The target is a beta-galactosidase from Fimbriimonas ginsengisoli, possibly a single domain of it. The site comprises its N-terminal segment and the arginine-rich surface alongside.

Target sequence: MIIDRRIEKKNWRLVSADSQQIDEGPAANAIDGRLETYWHTQYDPTTPKYPHEIVVDMGQSTWVEGFRYVPRQDGGVNGRVKGFAFYLSEDGKKWGDPVLKGEFPNTTKPTRLRFDHSQSARYFRFVALSEVNKGPWASAAEIDILRSRK

Starting binder, 66 residues: SKTRIFKFNIGGVVYYIEVDVNADGSISPEERKLFARDTAEIAEELNEEELAQFRAIVEAILEELQ

Modelled complex:
Amino acid sequence: MIIDRRIEKKNWRLVSADSQQIDEGPAANAIDGRLETYWHTQYDPTTPKYPHEIVVDMGQSTWVEGFRYVPRQDGGVNGRVKGFAFYLSEDGKKWGDPVLKGEFPNTTKPTRLRFDHSQSARYFRFVALSEVNKGPWASAAEIDILRSRK
Amino acid sequence: SKTRIFKFNIGGVVYYIEVDVNADGSISPEERKLFARDTAEIAEELNEEELAQFRAIVEAILEELQ
């Protein structure tokens, strides 16, 4: 059993993604609240190189303490992120250093990671640096932000 | 196994509970004890009114999962 606090996505807006495979995995699928959909970076007609990223406007500034990465849930492994860097911003322009950098385990289960300190942010930038099988893609069923208590 | 997800709002904060369930949707007695224990940390953060609401929600979830 797991219990956490997640920021509501109703006001979230996809700002950008470096690439997406429109038919299979539009980038908005990473923030639609549906585990059966996923973002998948482009592989046809071309395969953009690392890094891969998605930038999201959460619609308002709030106190955040971590994030949750959910790998694709359709049985596929392609794009399952291994290396990552995570960034926060108030204006979507000044990102500073990553608030967290590391590697996800190779699993279908969600990974929850906490920042060293809670902080205020309106935008986040998720950067995929590698894939579990060294493939050229990134994918995500969901990305959630863990909210600090009041 | 299958994961059940429960979503609720207390004091303007949205909570998610994810529970692994058997194929028939039930949880074991051991899982019920762990569920009650694992919610205790959240209960410590709540004021009296929020705690009453939280306990009612948790009990309703446990009742649904038998």

The binder's second strand pairs with the target's N-terminal backbone, with its first helix alongside. All structures and outcomes are computed, not measured, each effect coming from a comparison of predicted interfaces.

## Mutant 1: p.Glu41Arg

Binder Glu41, in the first helix, has no steady target contact. The predicted verdict on arginine is beneficial, and it is carried forward. Arg41 hydrogen-bonds to the backbone of target Ile3, despite lying near target Arg5 and Arg114. Either that bond or removal of the glutamate could account for the gain.

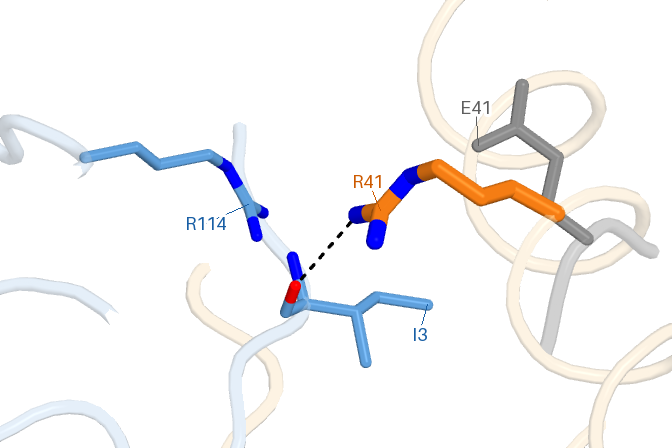
Substitution p.Glu41Arg, with the old side chain gray, the new one orange, and target Ile3 and Arg114 blue. Dashes in these pictures mark polar contacts in a single prediction; a bond that most other predictions lack is treated as absent in the text.

## Mutant 2: p.Val14Leu and p.Tyr15Phe

In the binder's second strand, Val14 pairs with the backbone of target Arg6 and touches Glu8, while Tyr15 rests against target Arg5 and hydrogen-bonds to Arg149. The modelled hold becomes far looser. Both residues keep their packing but lose their hydrogen bonding, which may cost the strand its alignment.

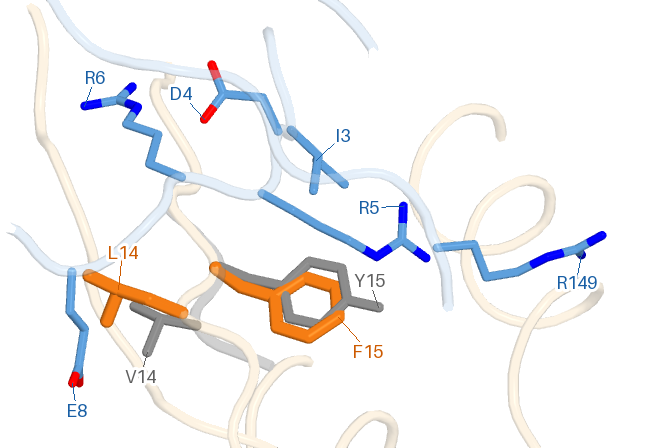
Substitutions p.Val14Leu and p.Tyr15Phe with target Arg5, Arg6, Glu8 and Arg149.

## Mutant 3: p.Lys7Ala and p.Glu18Leu

Binder Lys7, in the first strand, forms a salt bridge with target Glu8; Glu18, in the second, bridges target Arg6, Arg68 and Arg112. The mutant behaves in prediction as a severely compromised binder. No reliable bound arrangement emerges, plausibly because these charge pairs are gone.

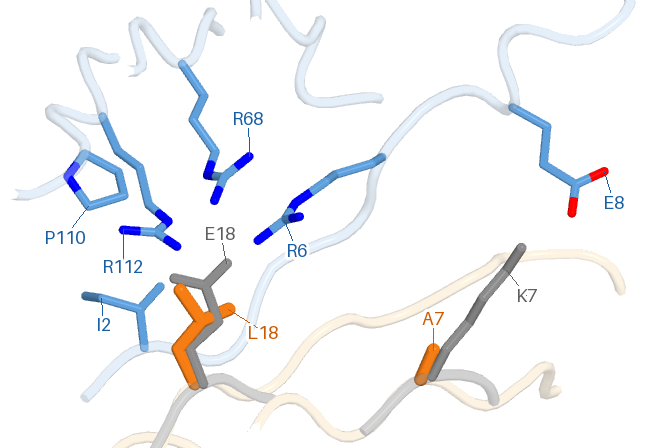
Substitutions p.Lys7Ala and p.Glu18Leu, overlaid on the earlier pose, with target Arg6, Glu8, Arg68 and Arg112.

## Mutant 4: p.Val13Asp and p.Glu59Asp

Binder Val13, in the second strand, touches target Arg5, Arg147 and Arg149; Glu59, in the second helix, has no steady partner. The pair is predicted to render the binder more potent, and both are kept. Asp13 adds salt bridges to target Arg147 and Arg149, while Asp59 stays unengaged. Charge matching is the likely cause, though neither substitution is tested alone.

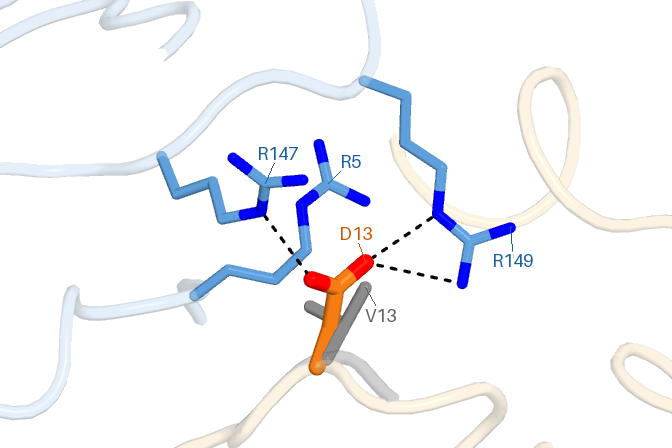
Substitution p.Val13Asp with target Arg5, Arg147 and Arg149.

## Mutant 5: p.Tyr15Phe and p.Leu62Trp

Binder Tyr15 lies against target Arg5, and Leu62, in the second helix, against target Met1. Computed binding comes out weaker than for the best design so far. Both contacts survive, so the missing hydroxyl or the bulkier tryptophan could be responsible.

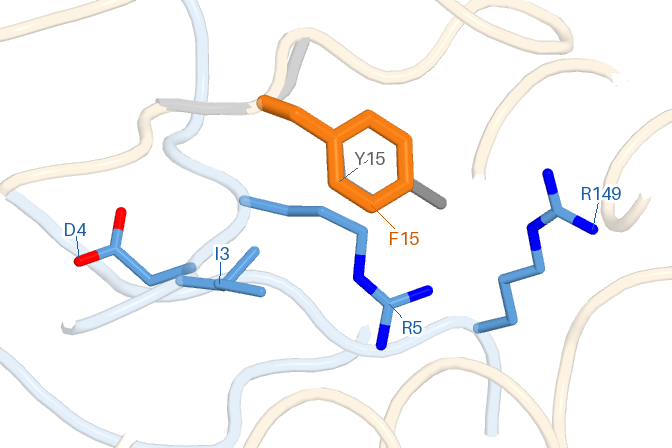
Substitution p.Tyr15Phe with target Arg5 and Arg149.

## Mutant 6: p.Tyr15Gln

Glutamine replaces the binder ring that rests on target Arg5. The predicted verdict is strongly detrimental. The binder can no longer be placed with confidence, suggesting that a flexible amide cannot stand in for a broad aromatic face.

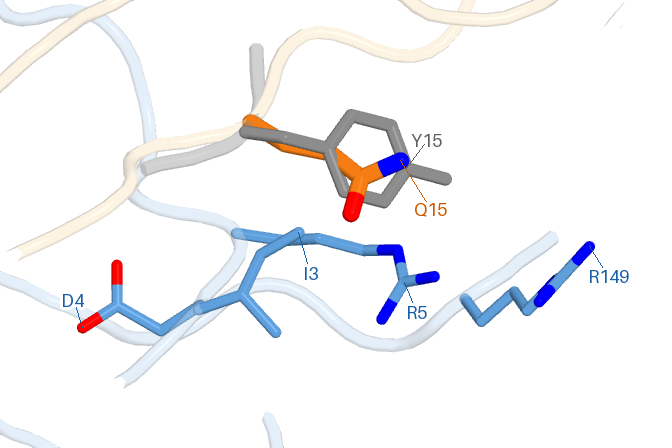
Substitution p.Tyr15Gln with target Arg5 and Arg149.

## Mutant 7: p.Glu31Met and p.Glu50Ser

Binder Glu31, in the first helix, hydrogen-bonds to the backbone of target Met1; Glu50, in the second, bridges target Arg149. The modelled hold is neither tighter nor looser, and neither substitution is kept. Ser50 loses the bridge, while binder Met31 and Leu34 meet target Ile2, perhaps compensating.

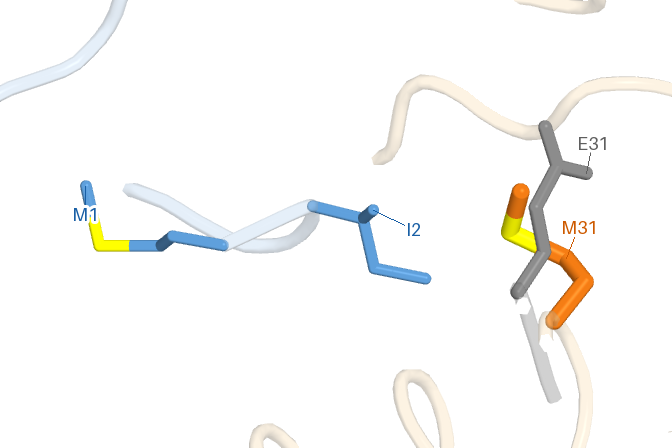
Substitution p.Glu31Met with target Met1 and Ile2.

## Mutant 8: p.Tyr16Lys

Binder Tyr16, midway along the second strand, pairs with the backbone of target Asp4 and lies against Arg6. The mutant is modelled as a badly compromised binder. It has no dependable placement, possibly because lysine both removes the ring and brings positive charge toward an arginine.

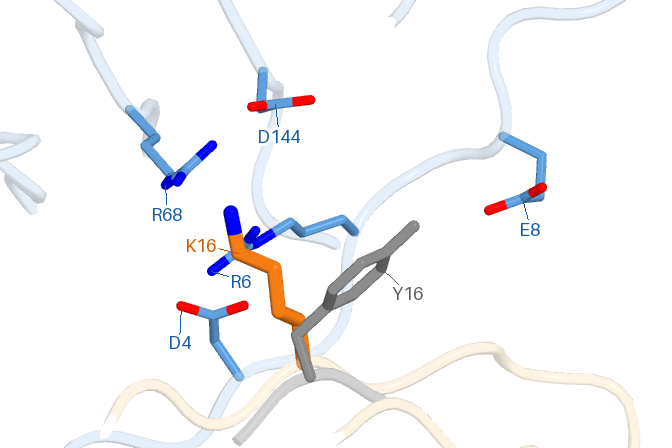
Substitution p.Tyr16Lys, overlaid on the earlier pose, with target Asp4 and Arg6.

## Mutant 9: p.Val19Tyr

Binder Val19, in the second strand, touches target Met1. Tyrosine is expected to leave the binder about equally potent, and is not adopted. It retains that contact, suggesting room for a larger side chain beside the target's terminus.

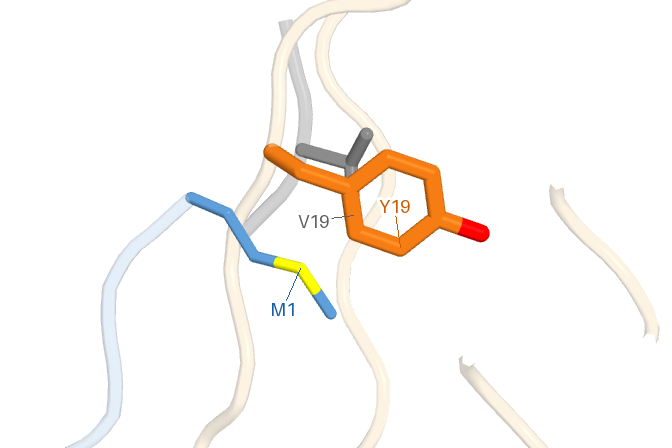
Substitution p.Val19Tyr with target Met1.

## Mutant 10: p.Glu31Gln and p.Asp38Phe

In the binder's first helix, Glu31 bonds to the backbone of target Met1, and Asp38 bridges target Arg112. Predicted binding comes out about equal to the best design so far, which stands. Gln31 preserves the hydrogen bond, and Phe38 settles against target Met1 and Ile3, apparently trading charge pairing for nonpolar contact.

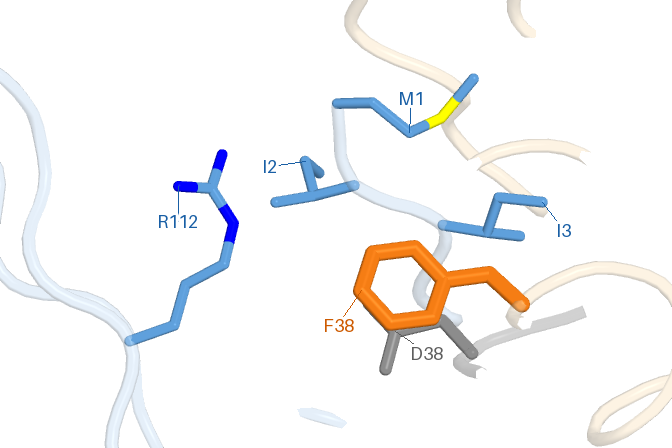
Substitution p.Asp38Phe with target Met1, Ile3 and Arg112.

## Mutant 11: p.Val14Trp

Binder Val14 makes backbone hydrogen bonding with target Arg6 and touches Glu8. The computed verdict on tryptophan is inconsequential, so valine stays. Trp14 preserves both interactions, so bulk alone seems not to disturb this position.

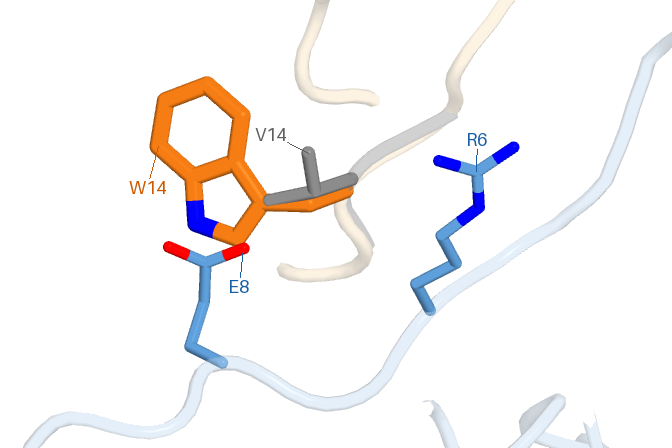
Substitution p.Val14Trp with target Arg6 and Glu8.

## Mutant 12: p.Asp38Asn

This substitution neutralizes the binder aspartate that bridges target Arg112. The predicted hold is essentially unchanged, and aspartate remains. Asn38 hydrogen-bonds to the backbone of target Met1 instead, suggesting that the bridge is replaceable.

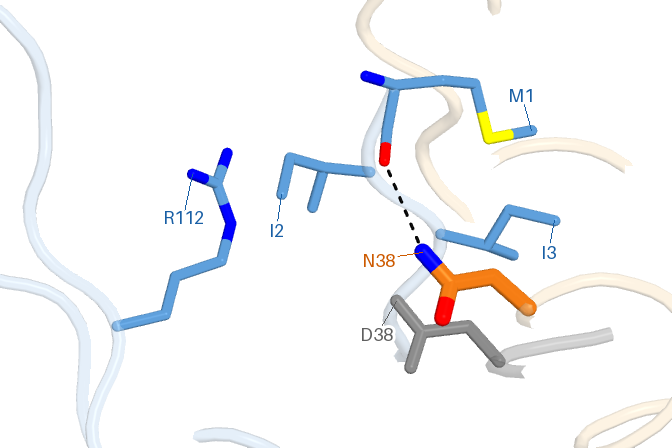
Substitution p.Asp38Asn with target Met1 and Arg112.

## Mutant 13: p.Tyr16Leu

Leucine replaces the binder tyrosine that pairs with target Asp4 and rests on Arg6. In prediction, the mutant behaves as a greatly weakened binder. Leu16 keeps both contacts, so they do not explain the drop. An aromatic face may engage arginine in a way that an aliphatic chain cannot.

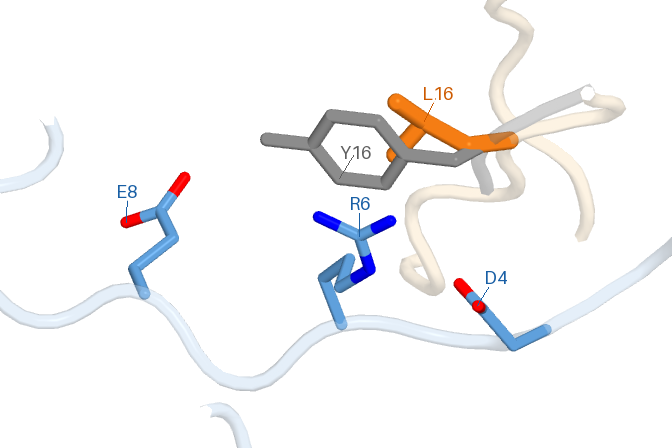
Substitution p.Tyr16Leu with target Asp4, Arg6 and Glu8.

## Mutant 14: p.Ile10Met and p.Arg41Phe

Binder Ile10, in the first strand, grazes target Arg149, and binder Arg41 sits near target Arg114. The pair is predicted to leave potency about the same, and is set aside. Neither new residue has a steady contact, hinting that the earlier gain at position 41 owes more to losing glutamate than to gaining arginine.

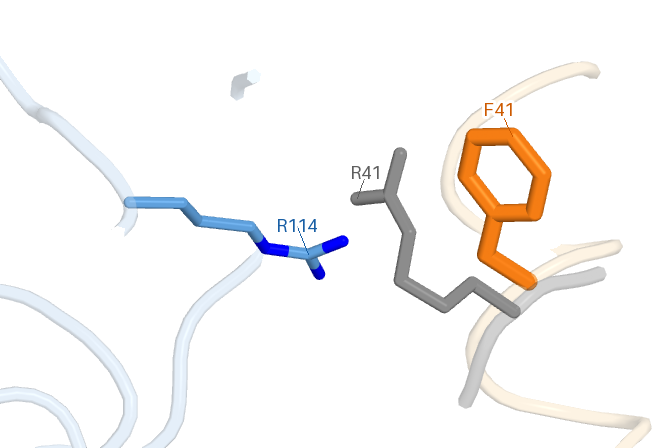
Substitution p.Arg41Phe with target Arg114.

## Mutant 15: p.Glu31Asp

This substitution shortens the binder side chain that reaches the backbone of target Met1. Computed binding comes out stronger than for the best design so far, and aspartate is carried forward. Binder Asp31, Val19 and Leu34 now touch target Ile2, and binder Glu18 regains target Arg112. A broader resettling may be responsible, since Met31 also reaches target Ile2 in mutant 7 without a net gain.

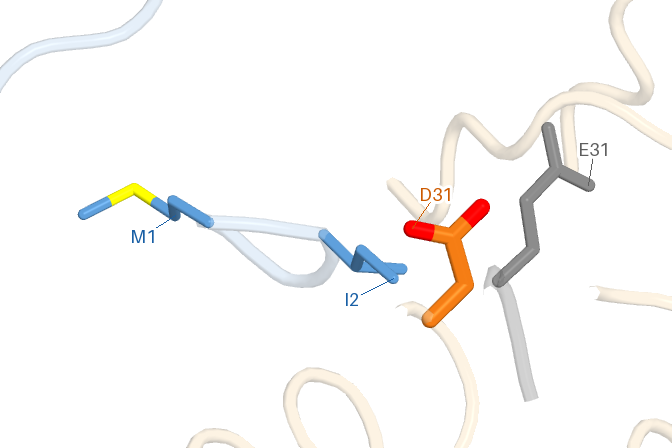
Substitution p.Glu31Asp with target Met1 and Ile2.

## Mutant 16: p.Val14Ile and p.Tyr16Lys

Binder Val14 and Tyr16 pair with the backbones of target Arg6 and Asp4, their side chains meeting target Glu8 and Arg6. The predicted verdict is severely detrimental. No convincing complex emerges, as with p.Tyr16Lys alone, so lysine is the probable cause.

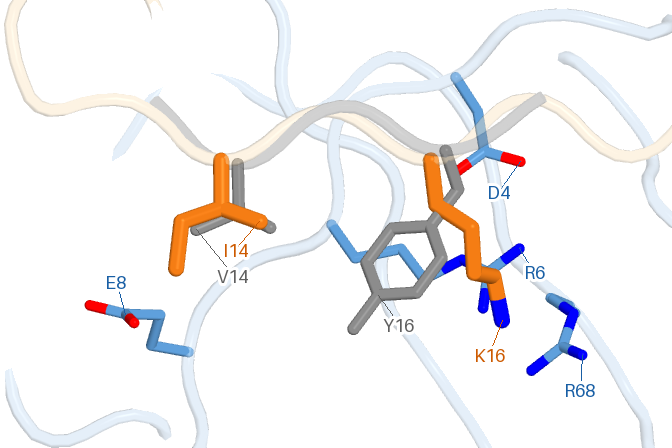
Substitutions p.Val14Ile and p.Tyr16Lys, overlaid on the earlier pose, with target Asp4, Arg6 and Glu8.

## Mutant 17: p.Glu18Tyr and p.Asp38Ser

Binder Glu18 bridges target Arg6, Arg68 and Arg112. Binder Asp38 now touches target Met1 and Ile3 and bonds to the backbone of Ile2 and Ile3. The modelled hold becomes much looser. Tyr18 keeps the backbone pairing with target Ile2 and hydrogen-bonds to Arg6, but the salt bridges vanish, and Ser38 only brushes the target. Lost charge pairing is a likely cause, though the two effects cannot be separated.

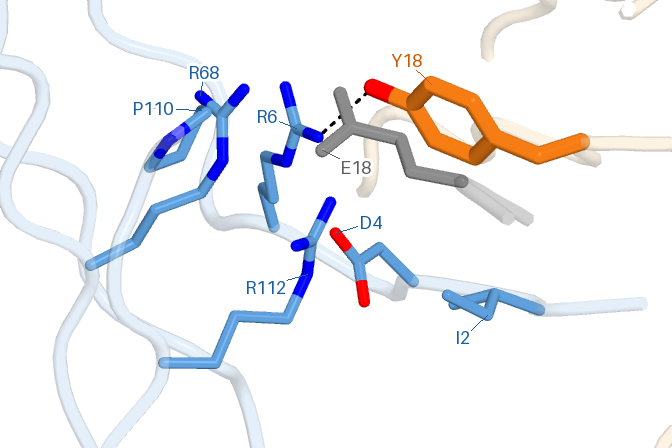
Substitution p.Glu18Tyr with target Ile2, Arg6, Arg68 and Arg112.

## The final design and what the target wants

The best design overall is mutant 15, carrying p.Val13Asp, p.Glu31Asp, p.Glu41Arg and p.Glu59Asp. It is predicted to bind far better than the start, through a confidently modelled interface.

Final sequence: SKTRIFKFNIGGDVYYIEVDVNADGSISPEDRKLFARDTARIAEELNEEELAQFRAIVDAILEELQ

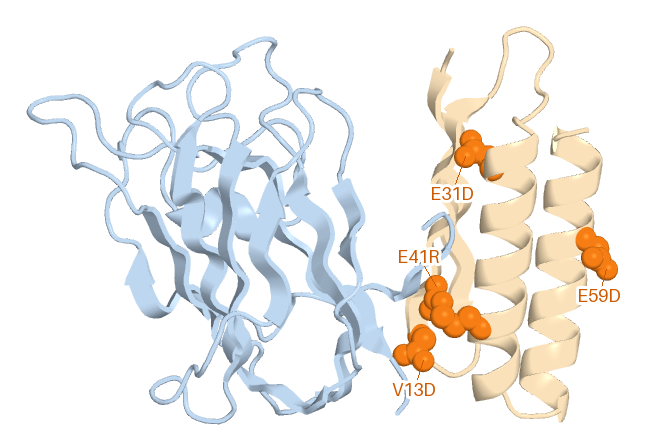
The final complex, with the target pale blue, the binder pale orange, and side chains that differ from the start as orange spheres.

The predictions favor a binder strand whose positions 14, 16 and 18 pair with the backbones of target Arg6, Asp4 and Ile2. Its side chains complement the target's arginines: tyrosines at 15 and 16 against Arg5 and Arg6, aspartate at 13 for Arg147 and Arg149, and glutamate at 18 for Arg6, Arg68 and Arg112. In the first helix, they favor aspartate at 31 and arginine at 41 over glutamate, with binder Leu34, Phe35 and Ile42 covering target Ile2 and Ile3.

Binder positions 14 and 19 can accommodate an aromatic ring, and 38 an asparagine, without predicted gain. The predictions argue against replacing either tyrosine, even with leucine at 16, and against removing the charge at 18, although that change appears only alongside other substitutions.